Reshaping a minibinder against Stonin-2

The surface our binder covers on human Stonin-2 is an exposed strand with the loops and bit of helix around it, where hydrophobic side chains sit among charged ones.

Here is the target: EEEITVDVRDEFSGIVSKGDNQILQHHVLTRIHILSFLSGLAECRLGLNDILVKGNEIVLRQDIMPTTTTKWIKLHECRFHGCVDEDVFHNSRVILFNPLDACRFELMRFRTVFAEKTLPFTLRTATSVNGAEVEVQSWLRMSTGFSANRDPLTQVPCENVMIRYPVPSEWVKNFRRESVLGEKSLKAKVNRGASFGSTSVSGSEPVMRVTLGTAKYEHAFNSIVWRINRLPDKNSASGHPHCFFCHLELGSDREVPSRFANHVNVEFSMPTTSASKASVRSISVEDKTDVRKWVNYSAHYSYQVALGSIW

And here is the starting minibinder, 81 residues long: KTKTVELKVEGMDGPSKEAFRDAMKILEALSKLPGVESVRVWIEDGTVYVIYDPSKTSPEEIIKAIEEAGFKAELVSVEEK

Structure prediction before any mutation:
Amino acid sequence: EEEITVDVRDEFSGIVSKGDNQILQHHVLTRIHILSFLSGLAECRLGLNDILVKGNEIVLRQDIMPTTTTKWIKLHECRFHGCVDEDVFHNSRVILFNPLDACRFELMRFRTVFAEKTLPFTLRTATSVNGAEVEVQSWLRMSTGFSANRDPLTQVPCENVMIRYPVPSEWVKNFRRESVLGEKSLKAKVNRGASFGSTSVSGSEPVMRVTLGTAKYEHAFNSIVWRINRLPDKNSASGHPHCFFCHLELGSDREVPSRFANHVNVEFSMPTTSASKASVRSISVEDKTDVRKWVNYSAHYSYQVALGSIW
Amino acid sequence: KTKTVELKVEGMDGPSKEAFRDAMKILEALSKLPGVESVRVWIEDGTVYVIYDPSKTSPEEIIKAIEEAGFKAELVSVEEK
């Protein structure tokens, strides 16, 4: 049984503005991996939506992959596995290769650009420092400007959302380490009272409340981390933001750390879609007509929301 | 105001290295012809679709370019946009 699988993974990184999360700068790195089970010497050709190929294709009808986008993208800084004939790529933009059998490997990588104007959600963040009191609030809204959010039947979730609020190391000893569930944290007001400003020696444990997911201090990141398994949530009301709140009160009004975080880190994955709209248009295997062909897309996002310096 | 010509090129009947090489030669020849906007070569049966500007070229000139590249082509149909 002969088969080839092409995995296309986009890695978005960047910096966005504080309020409306306008993209200030970004990079997309696309990696393409191959796993094949092909008999004999199997010379393969991969066709991408490379703008330099637009309109001039050499295909078998059976090699055409389902259309995923009408966009054509620019490939920058292409780097290839040794099995790729780079002279052919330079001359014709054809990705010609002989894959290793039954061995998953990275065929190529390239840089490109984010294909949307907005990210899948916005994260507004407000911070305030008043003496020894620090408050952080965030409001997360799904963006209707992002293409995957426009149709519930074709909606692609953001998975394993992690929002990290860096915290000066001086405050770490005062933080509560427990997870706080979203709905439960709002309903568990007796715990809020006990945790909030109640310590007498080294300051207050922070109060952390979320309307979705969990929030706790994670030592590995030196951050308060708001984790959300999936967005949009299956029970989310349309239009309502998901909220994060943190209040920290130090035991002394005179010691605010000299540093405070100037950004929030956001990280998540999206299955079945690409950030750049990189798309496999065709997969050909020389001298074979009965090869099962699979293409998988995924995207990972990791970016900063710039808050500016408060010092 | 473009037209599409469908041609049949002999000698292509599957995904062989020679068929891909021949298709590349045809594409290169047609891309040099003024008025040709796009070329798609279906190597399974030698079907070639060419979108062209009829004020600059014609199916006869397209066939001639293919023949000068070393291949035999026959006109199948012409469609208006």

Every structure and verdict here comes from prediction, with no affinity measured. Swaps are always in the binder, and each mutant is compared with the baseline, the best design so far.

We begin in the binder's second strand, with S to Y at position 38 and W to F at position 42. Predicted affinity stays about where it was. Neither design docks convincingly, so we have no contacts to interpret, and we keep the start.

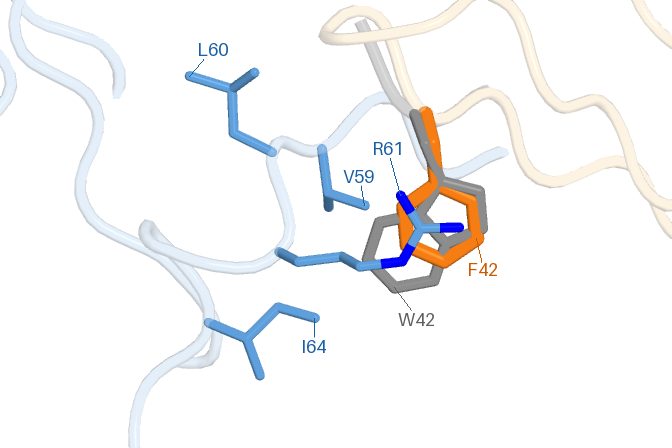
W to F at position 42, old side chain gray and new orange, with target V59, L60, R61 and I64 in blue. Here and below, any dashes link polar atoms that lie close in one sampled model; only those that persist from model to model count as bonds in the text.

Next come A to I at position 23, in the first helix, and D to W at position 45, in a loop. This mutant is predicted to be affinity-lowering. Without a reliable pose we cannot say why, and we drop it.

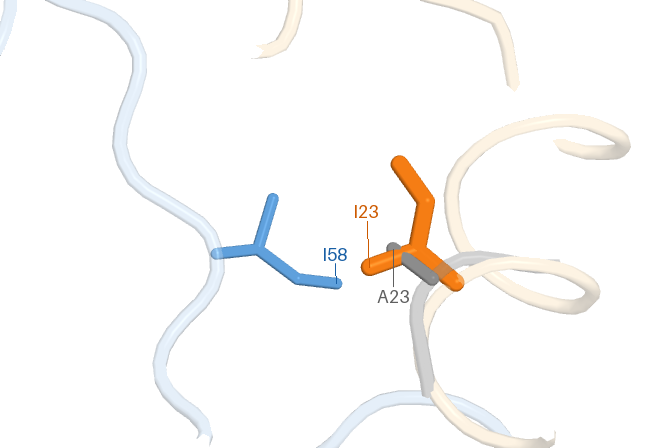
A to I at position 23 near target I58, with the old binder laid onto the new pose.

Now take M to I at position 24, W to F at position 42 and I to F at position 43. The computed binding call is a large gain, and a credible pose appears. From the helix, binder I24 rests on target I58 and S92. Binder F42 meets target V59 and R61. In the following loop, binder F43 covers target I58, V59 and L60, with a backbone hydrogen bond to V59. Burying this hydrophobic stretch plausibly helps, though no swap earns the credit alone. All three enter the baseline.

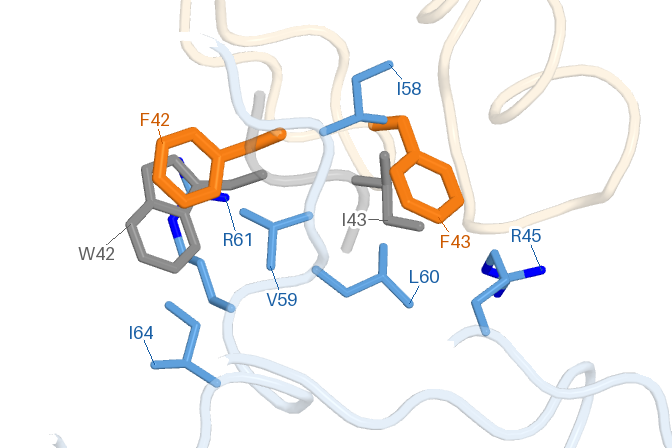
I to F at position 43 and W to F at position 42, with target I58, V59, L60 and R61.

We try P to Y at position 15 and K to R at position 17. In the model, this behaves as a badly compromised binder. The binder's loop residue P15 had touched target L60, while its helix residue K17 reached target E43 and E286. Now the pose is uncertain. Losing the rigid proline may be responsible, but it is not tested alone. We keep neither swap.

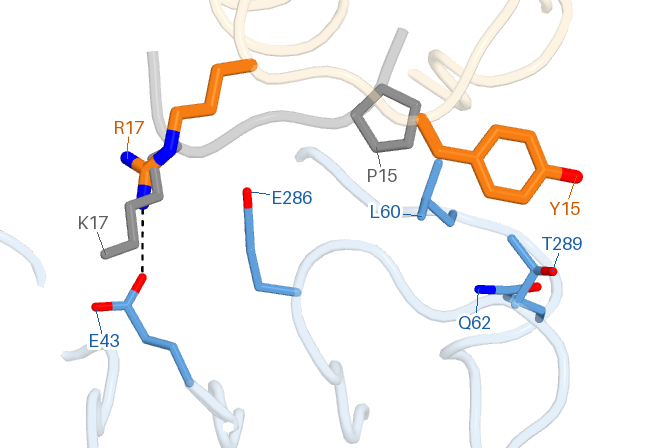
P to Y at position 15 and K to R at position 17, with target E43, L60 and E286.

What about F to K at position 43, by itself? This mutant is expected to bind far less strongly. The ring that covered target I58, V59 and L60 is gone, and so is any dependable pose. A flexible, charged side chain presumably suits that greasy patch poorly. Binder F43 stays.

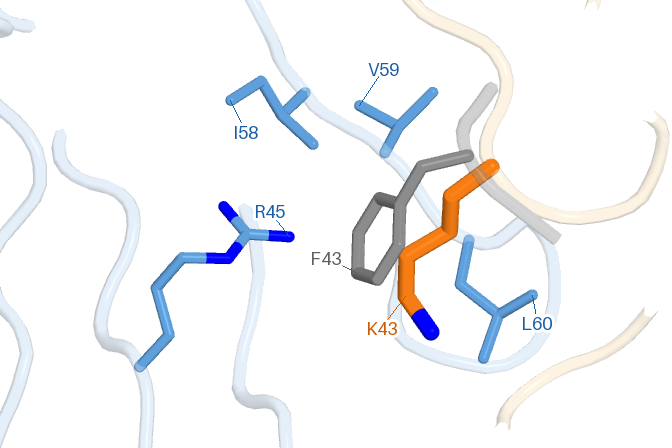
F to K at position 43, with target R45, I58, V59 and L60.

Now we combine K to R at position 17, F to W at position 20 and F to Y at position 43. Bearing these swaps, the binder is predicted to bind more strongly. Binder Y43 keeps the phenylalanine's contacts and adds a hydrogen bond to target R45, as its hydroxyl allows. On the helix, binder W20 still meets target R45 but trades I58, V88 and V94 for L96. Binder R17 keeps the salt bridge to target E43 and gains a backbone hydrogen bond to E286. The added polar bonds may explain the gain. This becomes the baseline.

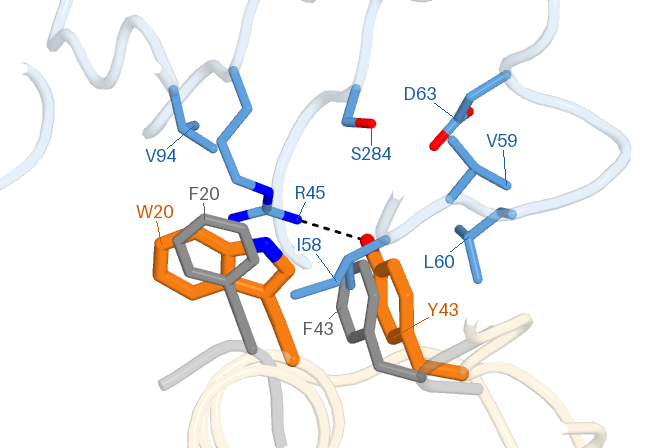
F to Y at position 43 and F to W at position 20, with target R45, I58, L60 and V94.

The next mutant has I to F at position 24, E to K at position 37 and Y to I at position 43. Predicted affinity falls. Binder F24 reaches beyond target I58 to N91 and S92, while strand position 37 loses its faint touch on target N56. Binder I43 keeps its backbone bond and target L60, but gives up the R45 bond and the packing against I58 and V59. That may contribute, though the swaps cannot be separated. The baseline holds.

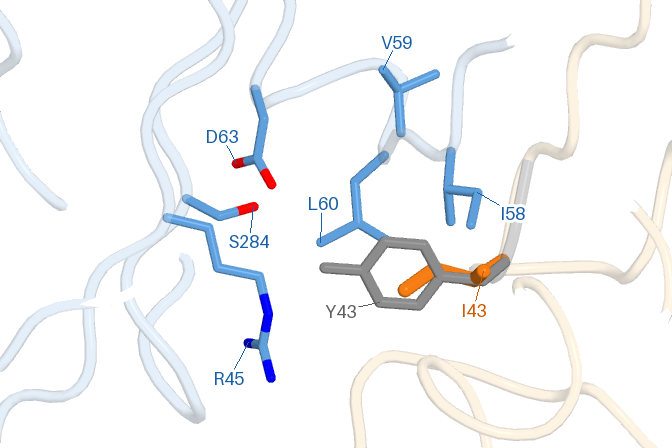
Y to I at position 43, with target R45, I58, V59 and L60.

Consider W to Y at position 20, R to D at position 40 and V to Y at position 41. The prediction marks this as sharply affinity-lowering. Binder R40 had a salt bridge with target E57, and aspartate puts like charges together there. Binder Y41 retains its backbone bonds, but its neighbor V39 loses those to target N56 and E57, and binder F42 leaves target V59. Binder Y20 shifts to target I58. Repulsion may be loosening the paired strands, although either tyrosine could share the blame. We discard all three.

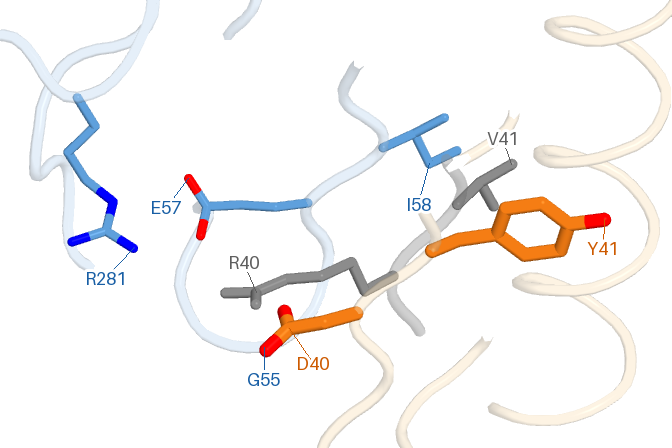
V to Y at position 41 and R to D at position 40, with target G55, E57, I58 and R281.

Along the helix, we make R to K at position 17, I to M at position 24 and L to M at position 27. The computed call is a gain. Binder K17 lacks the arginine's salt bridge and hydrogen bond, and M24 still lies on target I58. Binder M27 adds target E57 to the leucine's N56 and I58. Flexible methionines perhaps fit this strand more closely. We carry all three forward.

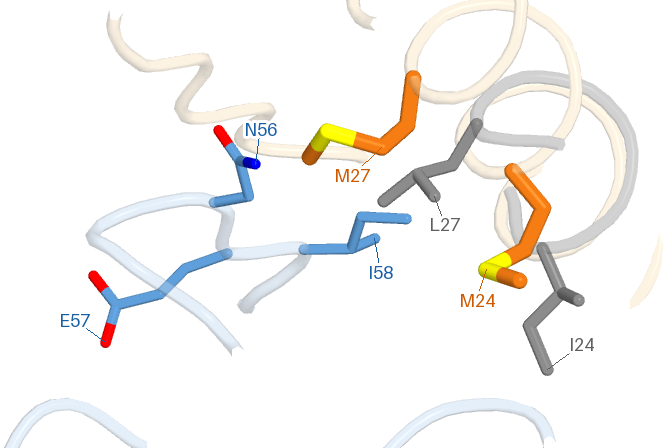
L to M at position 27 and I to M at position 24, with target N56, E57 and I58.

Next are K to R at position 17, R to E at position 21 and Y to I at position 43. The modelled mutant behaves much like the baseline. Binder I43 again sheds the tyrosine's bond and some packing, and helix position 21 has no lasting contact either way. However, binder R17 pairs with target E43, despite nearing the positive R45, and binder P15 reaches target D287 and T289. Gains and losses may cancel. We keep the baseline.

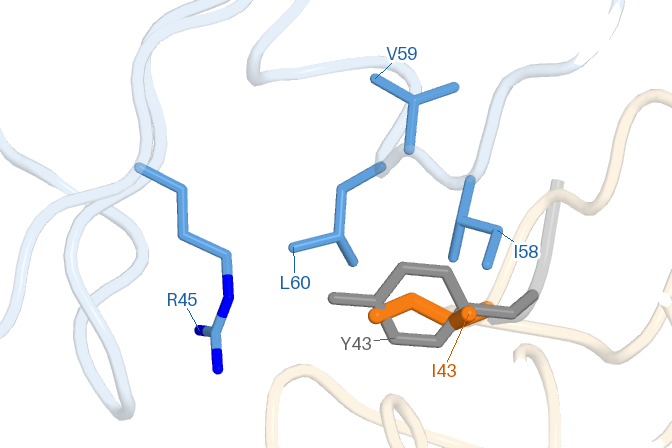
Y to I at position 43, beside target R45, I58, V59 and L60.

Now try M to Y at position 24, S to Q at position 31 and Y to I at position 43. This mutant is expected to bind about as strongly. Binder I43 loses the hydrogen bond to target R45, but binder Y24 supplies one while lying against target I58 and V94. On the helix, binder Q31 settles against target N56. One tyrosine may be standing in for the other. Nothing is carried forward.

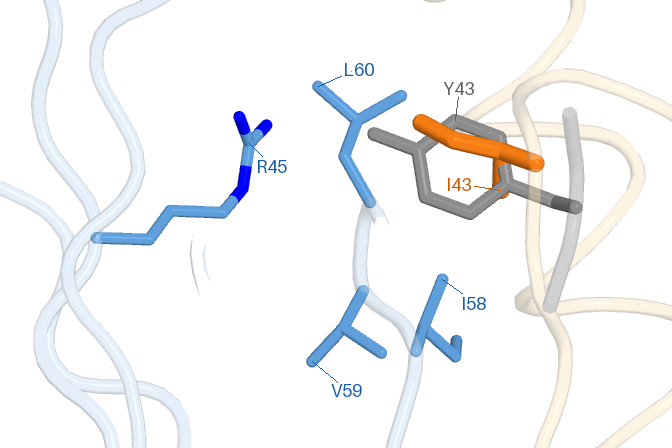
Target R45, I58, V59 and L60 around the swap of Y to I at position 43.

Then we take S to Q at position 31 alone. With this swap, the binder is predicted to bind less strongly. Glutamine only grazes target N56, as serine did, so local contacts explain little. Elsewhere, binder Y43 loses its bond to target R45, possibly an indirect cost. Serine stays.

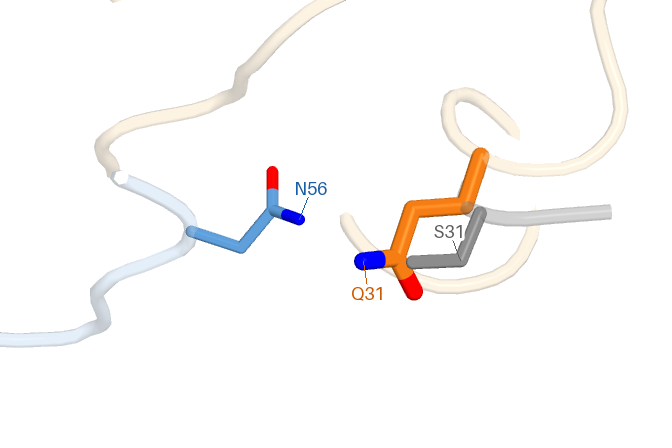
S to Q at position 31, with target N56.

With S to T at position 16, predicted affinity is essentially unchanged. Neither side chain engages the target consistently from this loop, so the extra methyl group probably has little to do. The baseline stands.

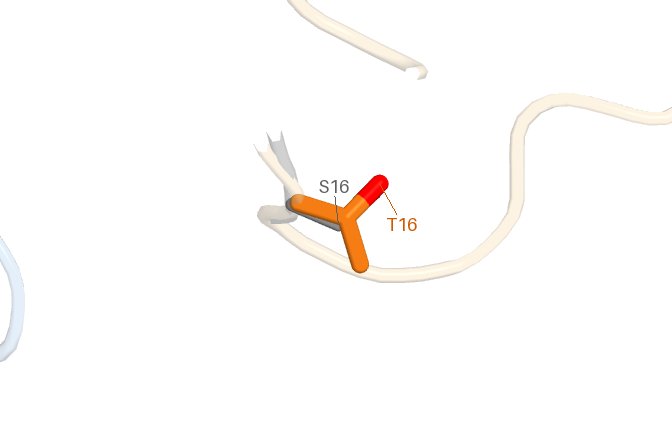
S to T at position 16, with no target residue near enough to draw.

Take M to L at position 24 with S to E at position 38. The pair is computed to be affinity-lowering. Binder L24 still meets target I58, and binder E38 still meets target G55. Elsewhere, binder T47 loses its hydrogen bond to target R61, while the helix gains some packing. These contacts offer no clear cause, and we keep neither swap.

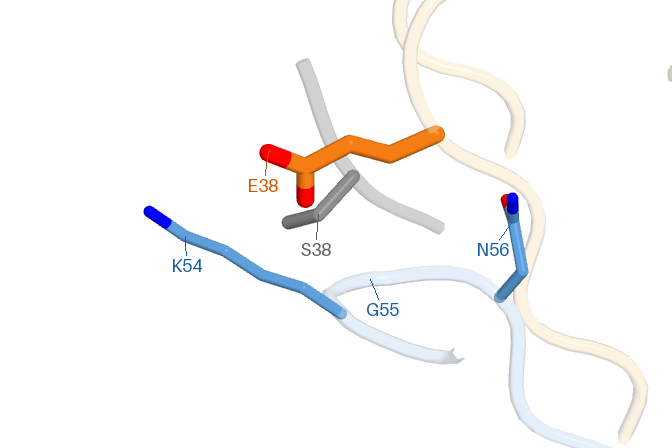
S to E at position 38, with target K54, G55 and N56.

The best design overall is therefore the mutant that introduced binder M27: KTKTVELKVEGMDGPSKEAWRDAMKIMEALSKLPGVESVRVFYEDGTVYVIYDPSKTSPEEIIKAIEEAGFKAELVSVEEK

It differs from the start at W20, M27, F42 and Y43, and is predicted to bind far better, with moderate confidence in the interface.

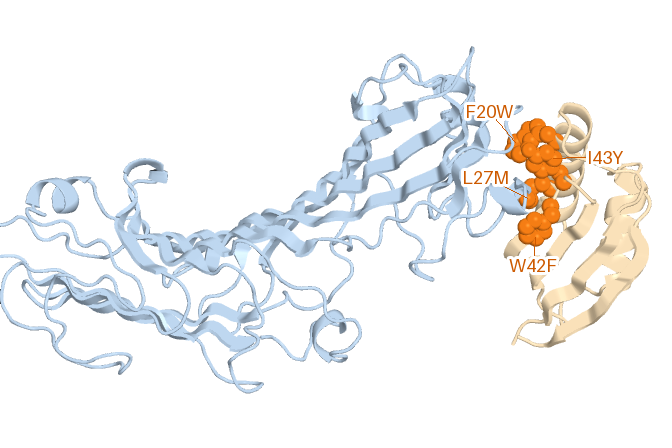
The final complex, target pale blue and binder pale orange, with side chains that differ from the start as orange spheres.

So what does this target want? The predictions favor a binder strand whose V39 and V41 pair with the backbone of target E57 and V59, with a positive side chain at position 40 facing E57. They favor aromatics at binder positions 42 and 43, especially a tyrosine at 43 that covers target I58 to L60 and bonds to R45, though isoleucine is tolerated in some combinations. They favor hydrophobic helix residues, here W20, A23, M24 and M27, around target I58, and the best model has binder E44, D45 and T47 making polar contacts with target R61.

The predictions argue against lysine at binder position 43 and glutamine alone at 31. More tentatively, because these swaps came with others, they discourage acidic residues at 38 or 40 and tyrosine in place of the proline at 15.